User: A phenylalanine in a loop, right beside a glycine, marks this site on a bacterial DUF2442 domain-containing protein.

The target is: MNPRVKAVTPRDDYKLEITFTNGEVGLFDCSDLLSFGVFKEFQDIDYFKQARVENGTVVWPHEQDICPDTLYEDSQKIASPGHAERGSASDGQKARQRR

The starting minibinder, 94 residues long, is: NKLSEEELKEIAKAVIEMAKKGKYMFTFTLKSGRVVDVHIKSNGTIEIYDKEGNLYYSSASLYWDYENKKLYLIRDGNIYLVKEDGKLIFVKRV

Predicted starting complex, target first:
């Protein structure tokens, strides 16, 4: 089972810096969502920056959410004080079947 | 913005295919050529948008069971299992 979201910091470049419950830190790129359905509201950067953690995932005030498996599987893991290892970019396929 | 029963059937079949691949946000082109954005939310409810971001409505709602990888349709208090070809199998009344 993939780790859940423990903390989120939305950035000015439409990326979410996410701390997961296993201590890994990932960078999730929301820029492609700016043209997708209800996520078009993110074009207002001040709205995007209202992201918060709820029930182990990231949500916004108008009930946009992103599946926590997507957040974990598709984020780029970055170096953190807890050390997150990133090997080669062999994970070109970001979506995986997880619950 | 209202989906016809046939349009909902097209979308339901696409949802089963994509969700089994772990893709919970995708764009789909209906046979009419209309393009919709499909979002399977983390709680399993499914929302369908036009390209302007407006929500589509229908007489039924779709629900994805992440644990068992099954799609359900809820209509008038009845729950149906949605098969891969779009056929509905009655499950229970709520």
């Amino acid at each position: 089972m993939n780790p859940r979201v423990k903390a989120v910091t939305p950035r000015d470049d439409y990326k979410l810096e996410i701390t997961f419950t296993n201590g890994e830190v990932g960078l999730f790129d929301c820029s492609d969502l700016l043209s997708f359905g209800v996520f078009k509201e993110f074009q207002d950067i001040d709205y995007f920056k209202q992201a918060r953690v709820e029930n182990g995932t990231v949500v916004w005030p108008h009930e946009q959410d992103i599946c926590p498996d997507t957040l974990y599987e598709d984020s780029q893991k970055i170096a953190s004080p807890g050390h997150a290892e990133r090997g080669s970019a062999s994970d070109g396929q970001k979506a995986r079947q997880r619950r | 913005n209202k989906l016809s029963e046939e349009e909902l059937k097209e979308i339901a079949k696409a949802v089963i295919e994509m969700a089994k691949k772990g893709k919970y946000m995708f764009t789909f082109t209906l046979k009419s050529g209309r393009v919709v954005d499909v979002h399977i939310k983390s709680n399993g409810t499914i929302e369908i948008y036009d390209k302007e971001g407006n929500l589509y409505y229908s007489s039924a709602s779709l629900y994805w069971d992440y644990e068992n990888k099954k799609l359900y349709l809820i209509r008038d208090g009845n729950i149906y299992l949605v098969k891969e070809d779009g056929k509905l199998i009655f499950v229970k009344r709520v």

How do they meet?

Model: That phenylalanine, target F36, lies against binder M25 and D37, which sit on neighboring strands. Binder Y24 and Y49 add packing, and several polar side chains hydrogen-bond to the target's backbone. All structures and outcomes here are computed predictions, judged at the interface, rather than measurements.

User: What happens with K41I+T45S in the binder?

Model: It ranks far worse. Binder K41, on strand 2, hydrogen-bonds to the backbone of target E63, while T45 has no steady contact. Isoleucine cannot make that bond, which may be why the variant has no reliable placement.

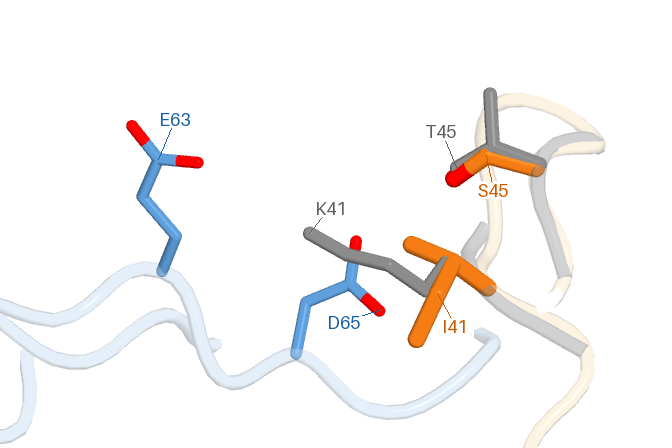
K41I+T45S is laid onto the earlier pose near target E63 and D65, with old side chains gray, new ones orange and target residues blue. In every panel, a dashed line is a polar contact in that particular model; a bond that most other predictions lack is treated as absent in the text.

User: And T45E+Y49F, both on strand 3?

Model: The ranking is about level, so the working design stays unchanged. Binder position 45 remains uninvolved, and F49 rests against target G37 and V38 as the tyrosine does, suggesting the hydroxyl is dispensable.

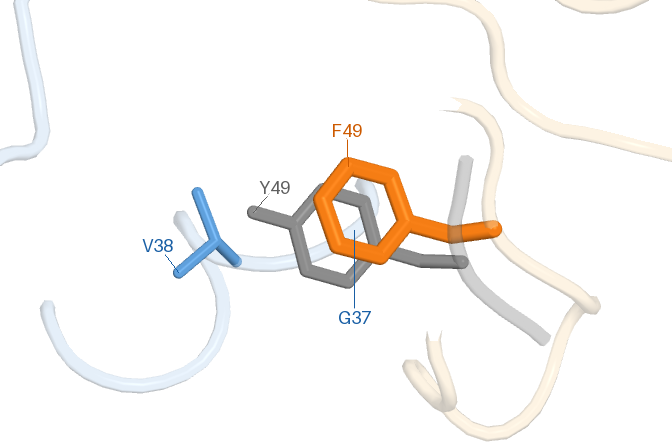
Y49F appears beside target G37 and V38.

User: How does M25W+E67D fare?

Model: It is strongly disfavored by the calculation. Binder M25 nestles against target L33, F36 and F39, whereas loop residue E67 has no lasting contact. The variant cannot be placed confidently, perhaps because rigid tryptophan fits poorly where methionine can flex.

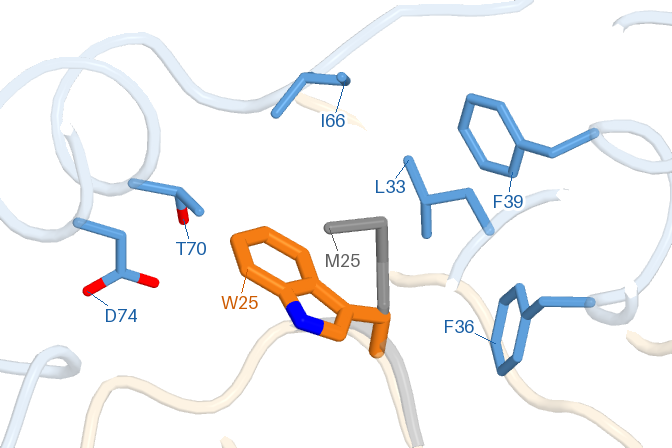
M25W is overlaid on the earlier pose among target L33, F36, F39 and I66.

User: What about M25E+L73I?

Model: This is expected to be a much weaker binder. Its position is uncertain, but glutamate would bring a charge into methionine's hydrophobic patch, a likely cost. Binder L73, on strand 5, has no steady contact, though its edit could also contribute.

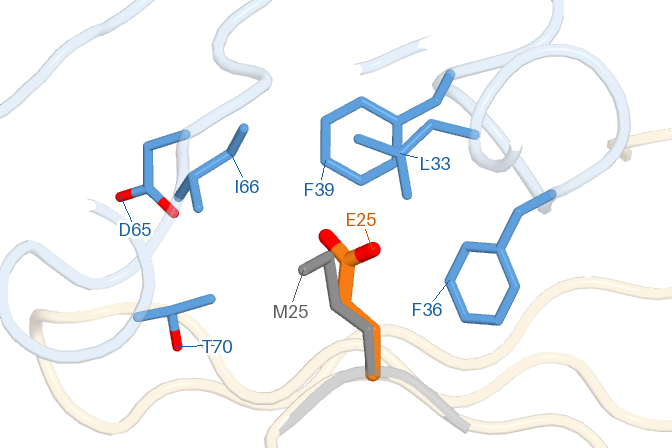
M25E is superimposed on the earlier pose near target L33, F36 and F39.

User: And the loop edits K23Q+Y24F?

Model: The pair is inferior by the score. Binder Y24 leans on target C67, and K23 has no regular partner. Although the ring survives, the variant docks unreliably, so the contacts leave the cause open.

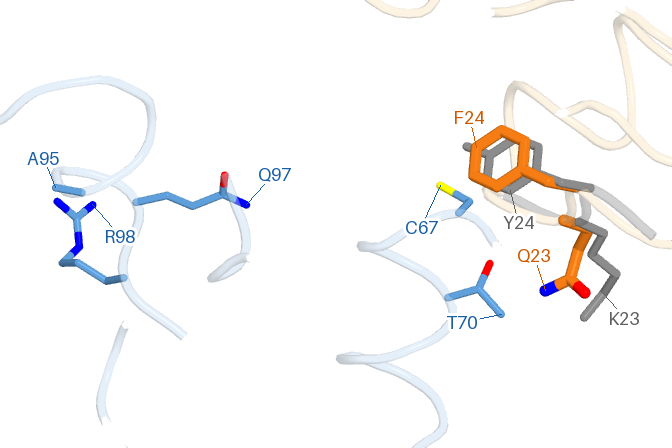
K23Q+Y24F is shown with target C67, T70 and Q97.

User: What does K23V+D37Y do?

Model: It ranks much worse. Binder D37 both lies against target F36 and hydrogen-bonds to the backbone of target G37. No dependable arrangement emerges for the variant; tyrosine is plausibly too large to reproduce that close polar fit.

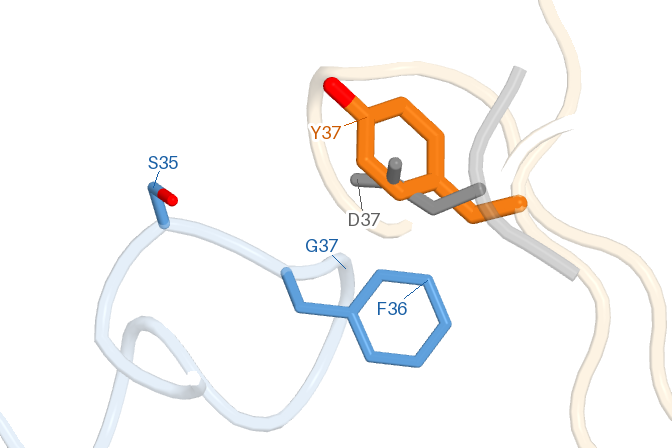
D37Y appears with target S35, F36 and G37.

User: How about K41H+G53S?

Model: The calculation disfavors it, and its placement is doubtful. Histidine may fall short of the target E63 backbone that lysine reaches. Serine also adds bulk where the binder's G53 loop grazes target G37 and K40, so either edit could matter.

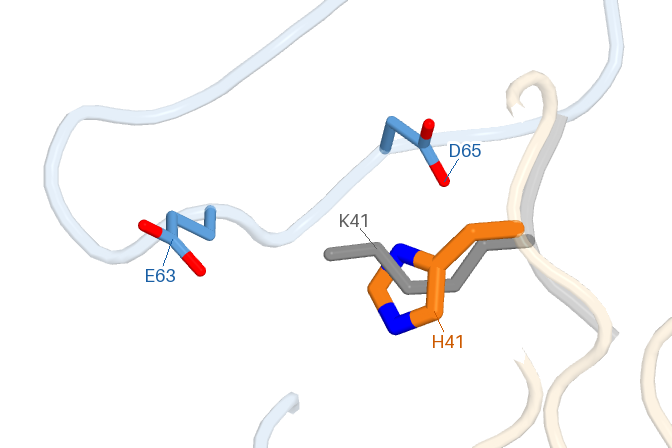
K41H is shown near target E63 and D65.

User: And Y24N+F26I?

Model: It is far inferior by the score, with no trustworthy pose. Asparagine removes the ring that meets target C67, a plausible loss of packing. Binder F26, on strand 1, only brushes target F36, but its share cannot be separated.

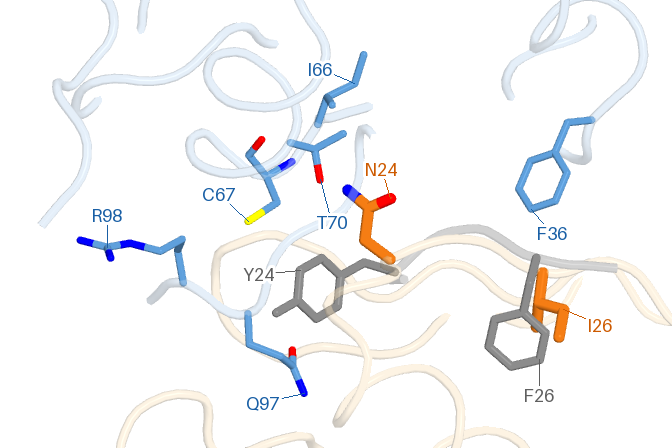
Y24N+F26I is laid onto the earlier pose near target F36, I66 and C67.

User: What comes of H39N+Y63F?

Model: It ranks far better and becomes the working design. Binder H39, on strand 2, presses against target F39 and hydrogen-bonds to the backbone of target D65; asparagine only skims target F36 and F39. Binder position 63, on strand 4, has no steady contact before or after. These contacts do not explain the gain. A smaller polar residue might let the strand settle more comfortably, but neither edit is isolated.

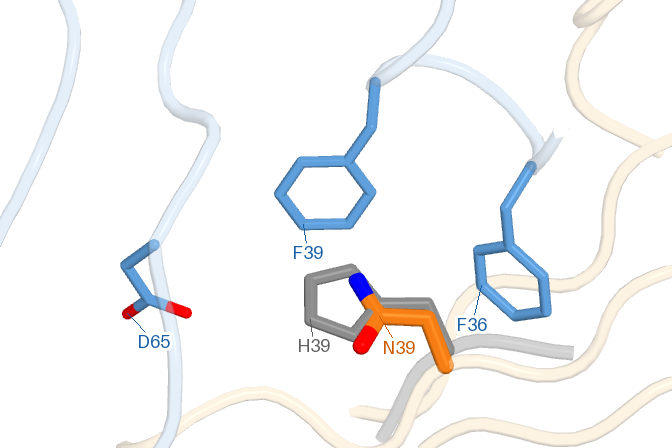
H39N appears with target F36, F39 and D65.

User: From there, what about F26R+Y49I?

Model: That is predicted to bind much more weakly, and its docking is unresolved. Isoleucine removes the flat ring covering target G37 and V38, while arginine puts charge near target F36. Either could disturb the packing.

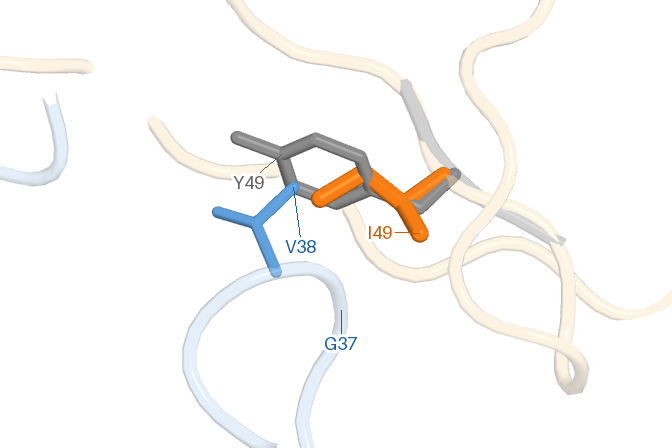
Y49I is overlaid on the earlier pose beside target G37 and V38.

User: And T27V+V38W, on binder strands 1 and 2?

Model: It is heavily disfavored by the calculation. Both original residues lightly touch target F36; the tryptophan still does, but V27 has no steady contact. Binder Y49 gains packing against target F36, while D37 loses its bond to the target G37 backbone. That suggests a shifted interface in which extra packing cannot replace the bond.

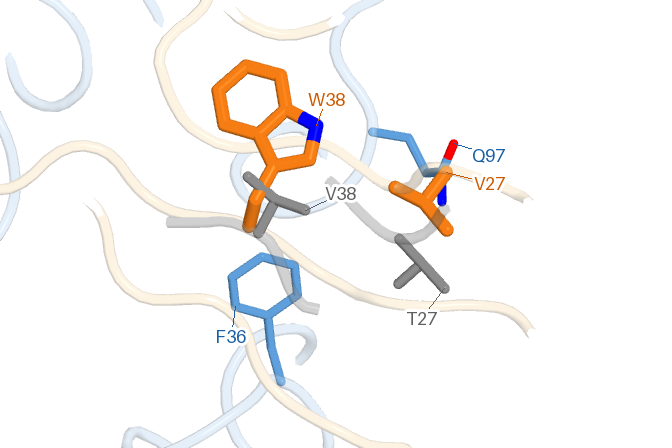
T27V+V38W is shown with target F36 and Q97.

User: How does F26Y+N39D compare?

Model: It ranks worse. Binder position 26 still grazes target F36, D39 packs against that ring more fully than asparagine does, and binder K51 regains a starting hydrogen bond to the target S35 backbone. The cost of placing a carboxylate beside aromatic rings may outweigh those additions.

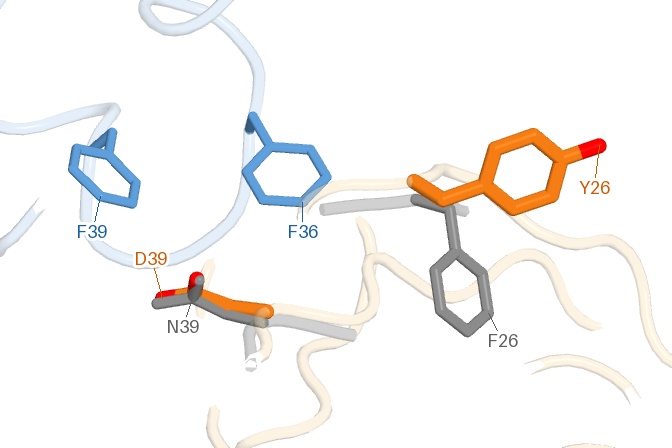
F26Y+N39D appears beside target F36 and F39.

User: What about F26L+D37A?

Model: A much weaker binder is expected, with no settled pose. Alanine cannot supply aspartate's hydrogen bond to target G37 and offers target F36 less surface. That seems a likelier cause than altering binder F26's glancing contact.

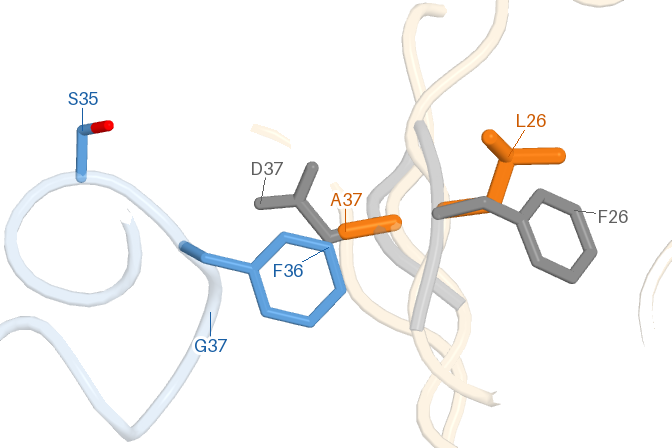
F26L+D37A is superimposed on the earlier pose near target S35, F36 and G37.

User: And D37V+N39I?

Model: It ranks far below the working design and cannot be positioned reliably. Two small polar residues near target F36 become branched and hydrophobic. Valine cannot bond to the target G37 backbone through its side chain, and the branching may crowd the loop.

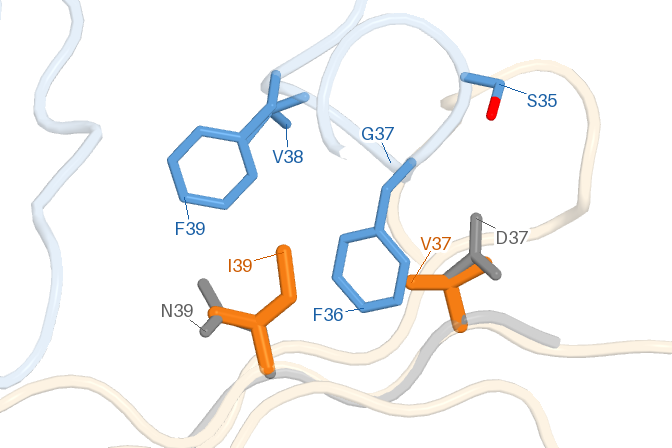
D37V+N39I is laid onto the earlier pose along target S35 through F39.

User: What happens with N39M+G53F?

Model: The score puts it far behind. Binder N39 lightly meets target F36 and F39, and G53 skirts target G37 and V38. The variant's geometry is uncertain, but both replacements are larger and may obstruct a close approach.

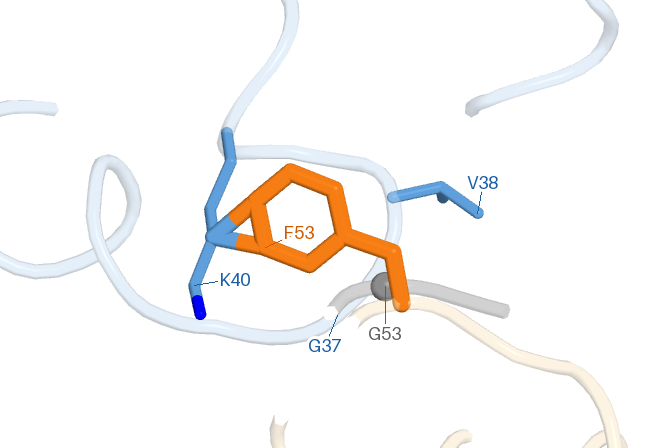
G53F is shown with target G37, V38 and K40.

User: And F26V+Y66F?

Model: It is favored by the calculation and becomes the working design. Valine brushes target F36 much as phenylalanine does. Binder loop residue Y66 by now rests against target C67, and F66 keeps that contact. Valine's preference for strands or a less polar ring might help, but the contacts single out neither.

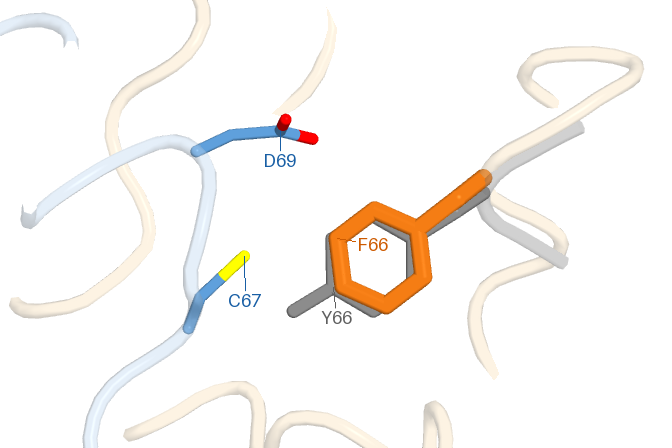
Y66F appears near target C67 and D69.

User: Which design comes out best overall?

Model: The one carrying F26V+H39N+Y63F+Y66F, which ranks far better than the start and has a confidently predicted interface.

Its sequence is: NKLSEEELKEIAKAVIEMAKKGKYMVTFTLKSGRVVDVNIKSNGTIEIYDKEGNLYYSSASLFWDFENKKLYLIRDGNIYLVKEDGKLIFVKRV

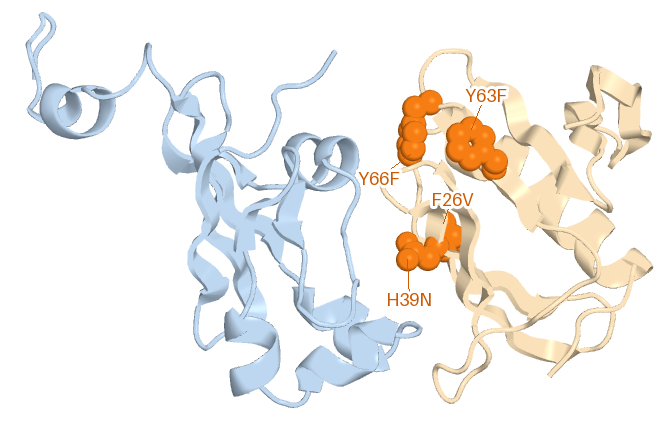
The whole final complex shows the target in pale blue and the binder in pale orange, with side chains that differ from the start as orange spheres.

User: So what does this target want from a binder?

Model: The predictions favor modest side chains around target F36: flexible, hydrophobic M25 in the patch it forms with target L33 and F39, short D37 bonding to the target G37 backbone, and small, neutral N39 alongside. They also favor rings on the flanks, with binder tyrosine or phenylalanine at 49 over target G37 and V38, and binder Y24 and F66 against target C67.

Hydrogen bonds complete the modelled interface. Binder K41 reaches the target E63 backbone, binder S42 bonds to target D65 through both side chain and backbone, and the backbone of binder K51 meets target K40.

Because the edits come in pairs, each preference is an inference. Still, the predictions argue against great bulk or negative charge at binder position 25, replacing Y24, D37 or K41, losing the ring at 49, large residues at 38 or 53, and acidic or hydrophobic side chains at 39.